An antibody Fv against a DUF6673 protein

The starting design is an antibody Fv that lies against the helices of a DUF6673 domain-containing protein from Oscillospiraceae, mostly through its heavy chain.

Target: MRINGVELPLDLYDLETAGRVQKALCNLSQELGALERKDVDWCESLREQMGAICRFFDTAFGKGTARRLFGRRQNLRSGYDAVNEFFRAFYEIRSRPDML

Starting design: VH: QVQLLESGGKLVKPGGSLRLSCAASGFYFQLFAMIWIRQAPGKGLEWISYIDNINGNTIYADSLMGRFTISRDNAKNSLYLQMNSLRTEDTAVYYCARADKVTGGGGSTSKSLYHWGQGTLVTVSS VL: DIVMTQSPLSLPVTPGEPASISCRSSQSLVDSNGDNYLEWYLQKPGQSPQLLIYLASNRASGVPDRFSGSGSGTDFTLKISRVEAEDAGVYYCMQNLEKPWTFGGGTKVEIK

The two are predicted to dock like this:
């Protein structure tokens, strides 16, 4: 799949890829859930959310992926847009008849 | 802020069918497994069913005998419970809950029910 | 299915006094890492259940430190060091080692 001009191979038939993606999704879920329970100011919440998104892409696709997607100037809307693009591709693959 | 809101509970005759909904807001719904739990009047809690967010796998309590179907629509941020062949013993308040991943001191991970809806009452009576 | 047995069924408590609730599972809940898949929930009158303790001994976010969970294997305890009026309700243990997840029958704590 392609996000922000970056090619991100998503071969869920490959067991190592499926494992990394599963771990990345579980970690993102845990980090965002835990953040909801923290008493942090608004700006710190935005940073922690963006950090969790960056770690998601690096875990799923390899170190340096988040830098390639977002660069140095990180924007939380861009982060969540990328996550939404990932989910669209992920569920499309998961819905295929041969993906049992 | 996380919100879960069940709806669709009403009076139904034995043998009837009913579909419950759980509307989710304030979080990315597709990141979380979801669960239905029920509580008969004056009784304890009973886990009913689970739907995974990653592979979509569903698991049911054996006591349901294949009469209920859990489903989710990620585009609508909604969880559903289709209940068929209803019996008087299905009379209960039905809760939806979000499963949050947690980690123990030994490094194990688990799923805990941090967020529950307020419940919707299903009454099955002649 | 894993059967969860709670005792006592009813526990009247004077405010300021300690309370202790027991939960026993029909199978061990410990994994290879030494973590126990046992949770405690409180349902206050007219409310949805709320998580108190996860993985046997970890307090959930926002839960007061007067609540503590302990135990391992098949025997678990929830302790309240000094019961307050707001602690009234029904306490449930739950195992989440394997599906179906199962609850104990509940312990009703009444403030006298």
């Amino acid at each position: 799949m392609r996000i922000n001009g970056v090619e991100l191979p998503l071969d869920l038939y490959d067991l190592e890829t499926a494992g990394r993606v599963q771990k990345a999704l579980c970690n993102l879920s845990q980090e965002l859930g835990a953040l909801e329970r923290k008493d942090v100011d608004w700006c710190e919440s935005l940073r922690e959310q963006m950090g969790a998104i960056c770690r998601f892409f690096d875990t799923a696709f390899g170190k340096g992926t988040a830098r390639r997607l977002f660069g140095r100037r990180q924007n939380l809307r861009s982060g969540y847009d990328a996550v939404n693009e990932f989910f669209r591709a992920f569920y499309e693959i998961r819905s295929r008849p041969d993906m049992l | 802020q996380v919100q879960l809101l069940e709806s669709g509970g009403k009076l139904v005759k034995p043998g009837g069918s009913l579909r419950l909904s759980c509307a989710a807001s304030g979080f990315y719904f597709q990141l979380f497994a979801m669960i239905w739990i029920r509580q008969a009047p004056g009784k304890g809690l009973e886990w009913i069913s689970y739907i995974d967010n990653i592979n979509g796998n569903t698991i049911y309590a054996d006591s349901l005998m294949g009469r209920f179907t859990i489903s989710r629509d990620n585009a609508k941020n909604s969880l559903y419970l289709q209940m068929n062949s209803l019996r008087t013993e299905d009379t209960a308040v039905y809760y939806c809950a979000r499963a949050d991943k947690v980690t123990g001191g030994g490094g194990s991970t688990s799923k805990s029910l941090y967020h529950w809806g307020q419940g919707t009452l299903v009454t099955v009576s002649s | 299915d894993i059967v969860m047995t709670q005792s006592p069924l009813s526990l009247p408590v004077t405010p300021g006094e300690p309370a202790s609730i027991s939960c026993r599972s029909s199978q061990s809940l410990v994994d290879s890492n030494g973590d126990n898949y046992l949770e405690w929930y409180l349902q206050k009158p007219g409310q949805s259940p709320q998580l108190l303790i996860y993985l046997a001994s970890n307090r959930a976010s926002g839960v007061p430190d007067r609540f503590s969970g302990s135990g391992s294997g098949t025997d678990f305890t929830l302790k309240i060091s000094r019961v307050e009026a707001e602690d009234a309700g029904v306490y449930y243990c739950m195992q989440n080692l394997e599906k179906p997840w199962t609850f104990g029958g509940g312990t009703k704590v009444e403030i006298k």

Numbering is sequential along each chain. Heavy-chain CDR-H1 meets target L28, S29, Y80, F87 and Y91, while CDR-H2 reaches L25, Y91 and R94. CDR-H3 lies by target C26, Q30, E36 and R37, and light-chain S61 also touches R37. Structures and effects on binding alike are computed judgments from a model, not measurements. Each design is compared with the parent, the best design so far.

The first edit is heavy-chain D100Y, at a CDR-H3 aspartate that forms a salt bridge with target R37 while lying near the like-charged E36. It is predicted to be harmful. The model finds no reliable pose, which suggests that the salt bridge outweighs any repulsion.

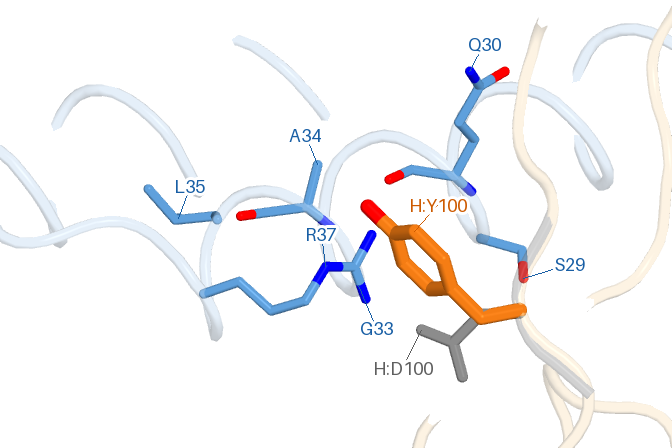
Heavy-chain D100Y, laid onto the parent's pose near target Q30, G33 and R37, with the old side chain gray, the new one orange and target residues blue. Each close-up shows one of several predicted models, with close polar atoms joined by dashes; the text counts only contacts that most of the models share.

Heavy-chain Y28F removes the hydroxyl from a CDR-H1 tyrosine resting against target Y80. This is predicted to be highly advantageous, and the design becomes the parent. The phenylalanine contacts target L32, V83 and F87 as well as Y80. Without a polar tip that is costly to bury, the ring can probably settle further into this hydrophobic patch.

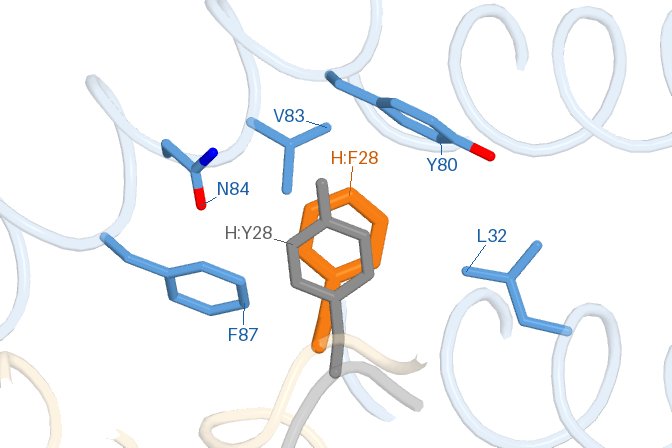
Heavy-chain Y28F among target L32, Y80, V83 and F87.

In CDR-H1, heavy-chain F32D replaces a ring that only grazes target S29. The edit is predicted to be very damaging, and no dependable pose emerges. So light a contact hardly explains this; the ring may support the loop's shape.

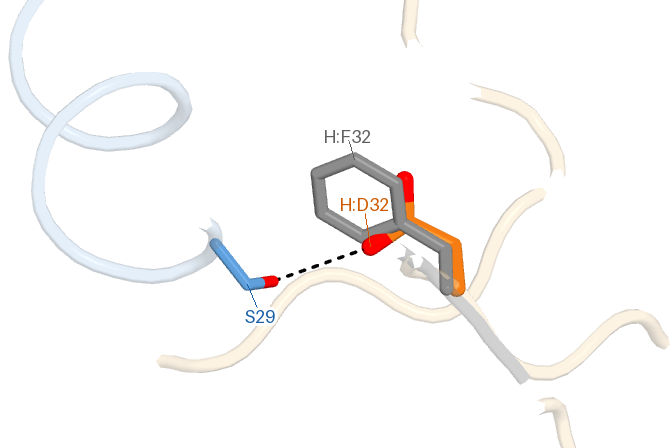
Heavy-chain F32D beside target S29.

Heavy-chain D100S+S112Q changes the aspartate paired with target R37 and a CDR-H3 serine with no lasting target contact. Together they are predicted to be very harmful. The Fv's placement becomes uncertain. Losing the salt bridge is again a plausible cause, though S112Q may contribute.

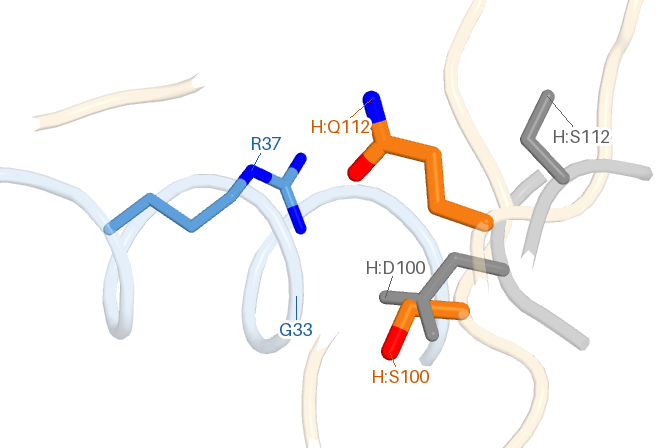
Heavy-chain D100S+S112Q with target G33 and R37.

The CDR-H3 threonine altered by heavy-chain T103R hydrogen-bonds to target Q30. The exchange is predicted to be harmless but brings no gain, so the parent stays. The arginine finds no stable partner on the target, implying that the hydrogen bond is dispensable.

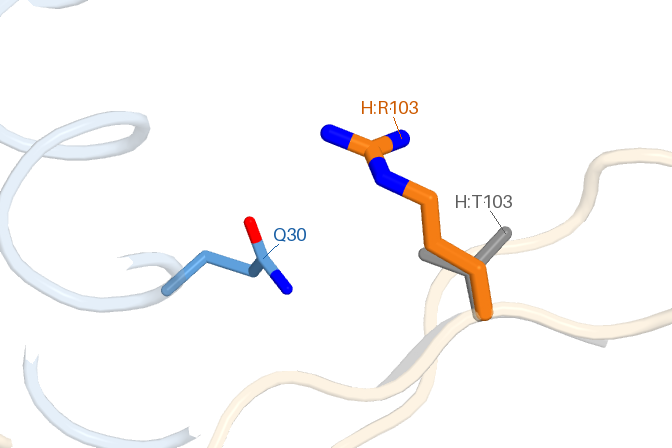
Heavy-chain T103R near target Q30.

Heavy-chain T103A+K111R shortens the same threonine and swaps a CDR-H3 lysine that has no regular target contact. The pair is predicted to be tolerated, about level with the parent, and is not kept. The alanine brushes target Q30, heavy-chain K101 loses its contact there, and the arginine stays unengaged. This edge of the interface seems forgiving.

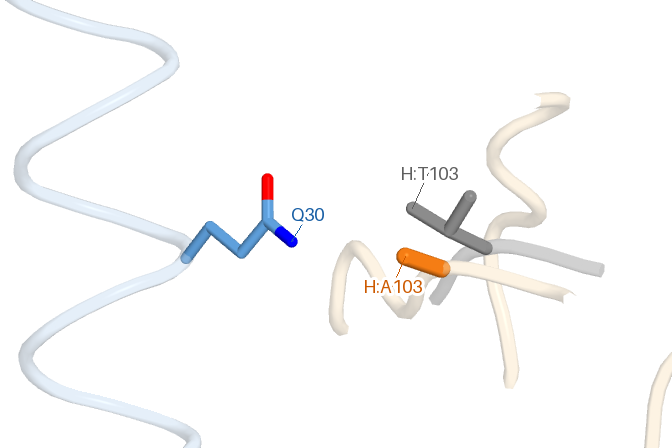
Heavy-chain T103A beside target Q30.

Heavy-chain L31V trims a CDR-H1 leucine that nestles against target L28, S29 and F87 and makes a backbone hydrogen bond to S29. It is predicted to be severely damaging. Valine keeps those contacts, but its neighbours shift: heavy-chain Q30 leaves target Y91, heavy-chain I54 loses a backbone hydrogen bond with R94, and contacts appear at target N84 and G33. The shorter, beta-branched side chain may seat the loops less well.

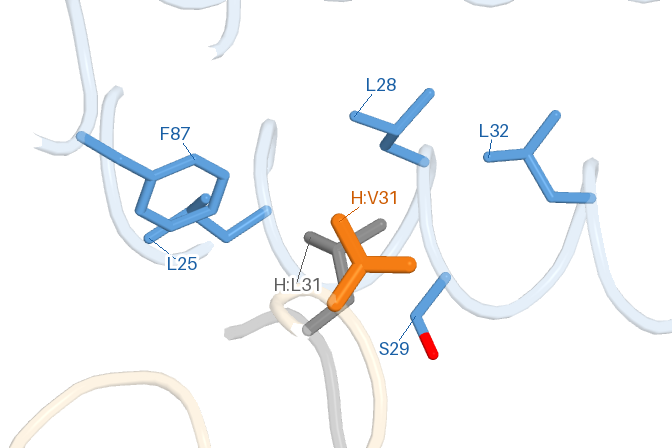
Heavy-chain L31V among target L28, S29 and F87.

With heavy-chain F28T, a small polar residue replaces the ring lodged among target L32, Y80, V83 and F87. This is predicted to be very harmful. Threonine only skims Y80 and F87, and heavy-chain I54 loses target L25, although heavy-chain F32 gains G33. The hydrophobic patch is probably left underfilled.

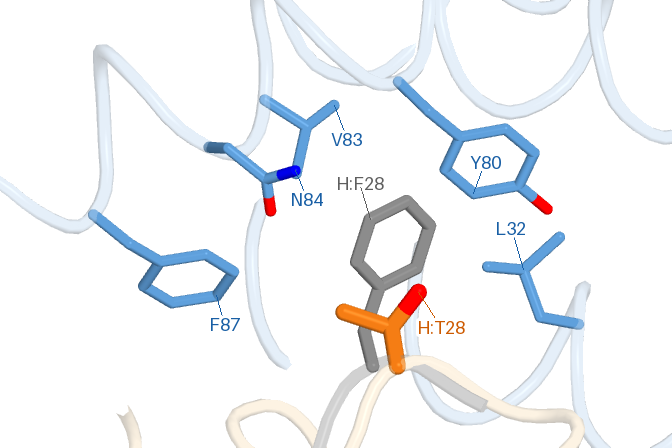
Heavy-chain F28T facing target L32, Y80, V83 and F87.

Heavy-chain V102E+T103A alters a CDR-H3 valine with no persistent target contact and the threonine bonded to target Q30. The combination is predicted to be helpful, and both edits join Y28F in the new parent. The alanine sits against target Q30, the glutamate touches it lightly, and heavy-chain F32 rests more firmly on S29. A better-seated loop may be the reason. The earlier T103A pair gave no gain, hinting at a role for the glutamate, but neither edit is tested alone.

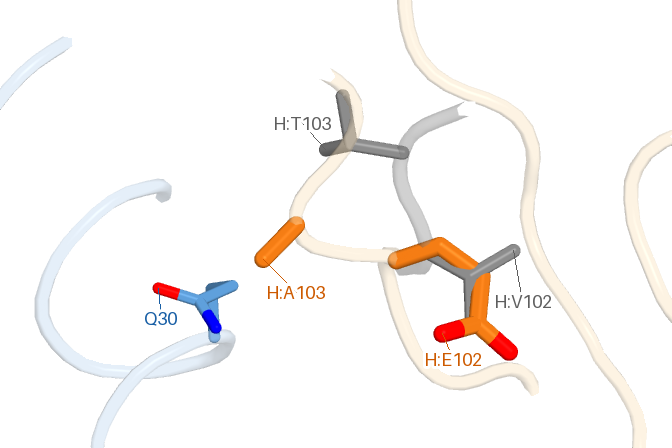
Heavy-chain V102E+T103A around target Q30.

Heavy-chain F32I+N55G changes the ring against target S29 and a CDR-H2 asparagine that has a backbone hydrogen bond with target R94. The design is predicted to be very damaging to binding and has no trustworthy pose. Loss of the ring or a floppier glycine-containing loop could be responsible.

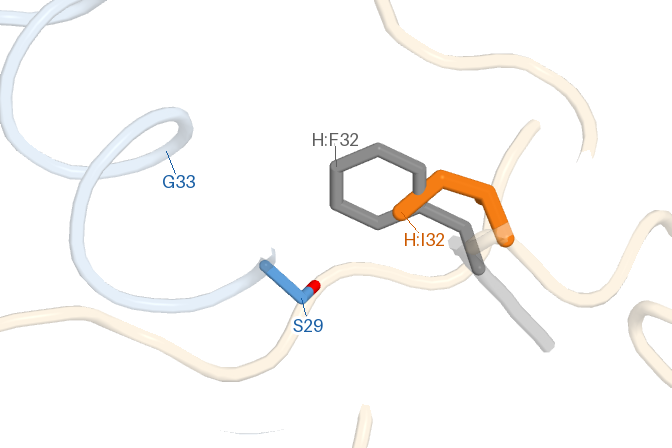
Heavy-chain F32I near target S29 and G33.

Heavy-chain L31F+F32Y enlarges both the leucine that meets target L28, S29 and F87 and its neighbour against S29. These edits are predicted to be strongly harmful. The model cannot place the Fv with confidence. Crowding against the helix is possible, but the blame cannot be divided.

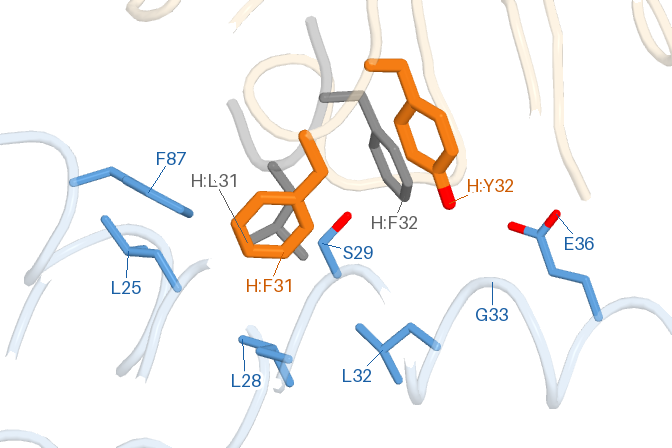
Heavy-chain L31F+F32Y with target L28, S29, L32 and F87.

Heavy-chain F28L+Y114L puts leucine in place of the ring in the hydrophobic patch and of a CDR-H3 tyrosine lying against target R37. The result is predicted to be very damaging. The first leucine reaches only target Y80. The second still meets R37, but light-chain S61 loses its hydrogen bond to that residue's backbone, and heavy-chain A103 leaves target Q30. Leucine seems to cover the patch poorly, though either edit could matter.

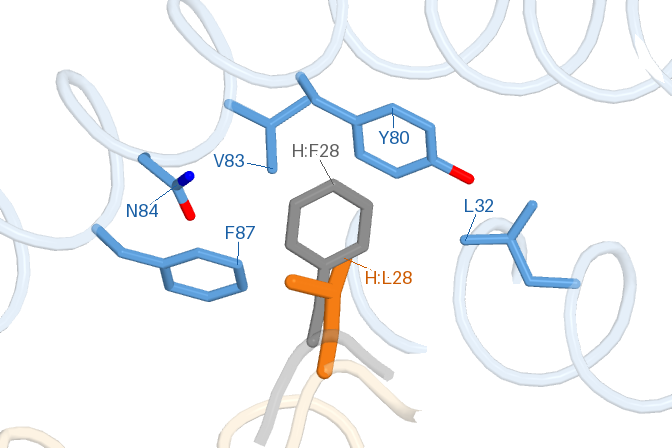
Heavy-chain F28L by target L32, Y80, V83 and F87.

Heavy-chain F32I now comes alone, replacing the ring against target S29. It is predicted to be very harmful. Isoleucine scarcely reaches S29, and heavy-chain N55 loses its backbone hydrogen bond with target R94. This edit could therefore account for the loss with F32I+N55G, and the position appears to need phenylalanine's shape as well as its hydrophobicity.

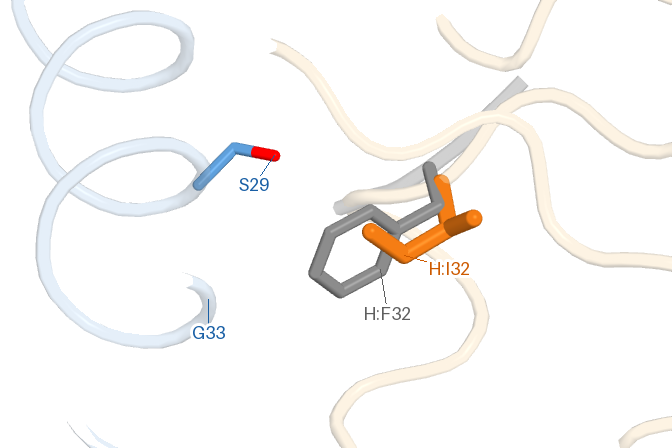
Heavy-chain F32I next to target S29 and G33.

Heavy-chain N55Y puts a ring at the position with the backbone hydrogen bond to target R94. The edit is predicted to be tolerated, without advantage, and the parent stands. Tyrosine lies against R94 and hydrogen-bonds to target Q22, perhaps just offsetting the bond it gives up.

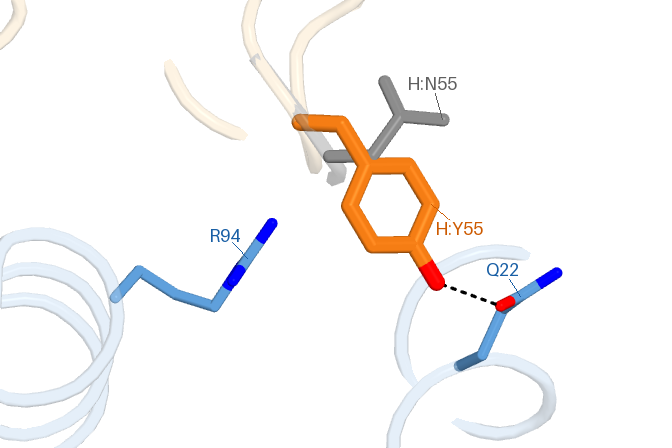
Heavy-chain N55Y with target Q22 and R94.

Heavy-chain F28T+Y114H replaces the rings against the hydrophobic patch and target R37. The pair is predicted to be severely damaging. Histidine keeps the R37 contact, while threonine again only grazes target Y80 and F87. F28T alone was very costly in an earlier parent and probably suffices here, leaving the histidine's effect unknown.

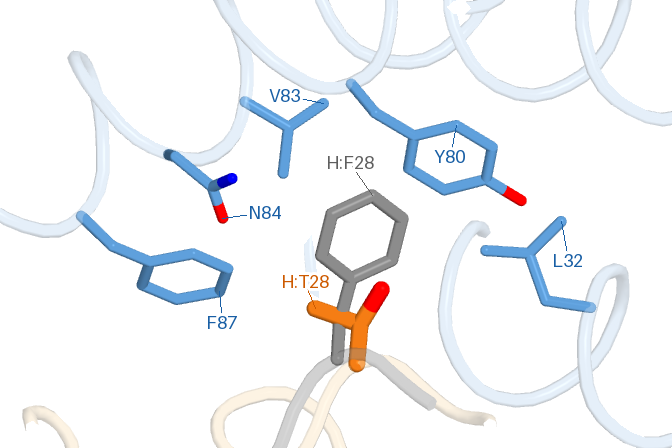
Heavy-chain F28T near target L32, Y80, V83 and F87.

The best design overall carries heavy-chain Y28F+V102E+T103A. It has a confidently modelled interface and is predicted to bind far better than the starting design.

Final design: VH: QVQLLESGGKLVKPGGSLRLSCAASGFFFQLFAMIWIRQAPGKGLEWISYIDNINGNTIYADSLMGRFTISRDNAKNSLYLQMNSLRTEDTAVYYCARADKEAGGGGSTSKSLYHWGQGTLVTVSS VL: DIVMTQSPLSLPVTPGEPASISCRSSQSLVDSNGDNYLEWYLQKPGQSPQLLIYLASNRASGVPDRFSGSGSGTDFTLKISRVEAEDAGVYYCMQNLEKPWTFGGGTKVEIK

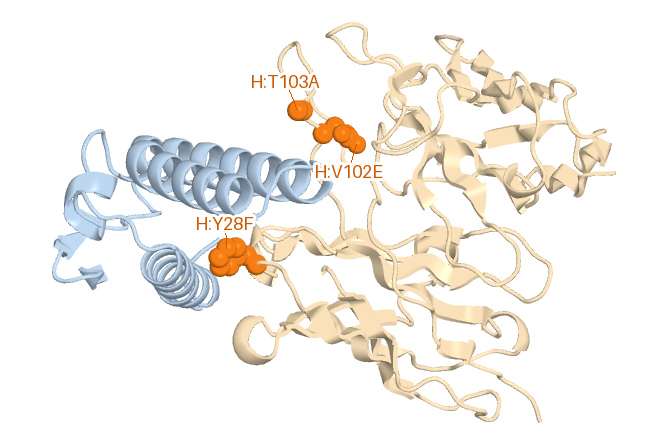
The whole final complex, with the target pale blue, the binder pale orange and the side chains changed from the start as orange spheres.

Against this target, the predictions favor a closely fitted heavy-chain CDR-H1: phenylalanine at 28 for the patch of target L32, Y80, V83 and F87, leucine at 31 against target L28, S29 and F87, and phenylalanine at 32 beside S29. They also favor keeping heavy-chain D100 opposite target R37, and glutamate with alanine at heavy-chain 102 and 103 near target Q30. Heavy-chain 55 and 103 allow some variety. The changes to avoid are a hydroxyl or a small side chain at heavy-chain 28, resizing 31 or 32, and removing the negative charge at 100.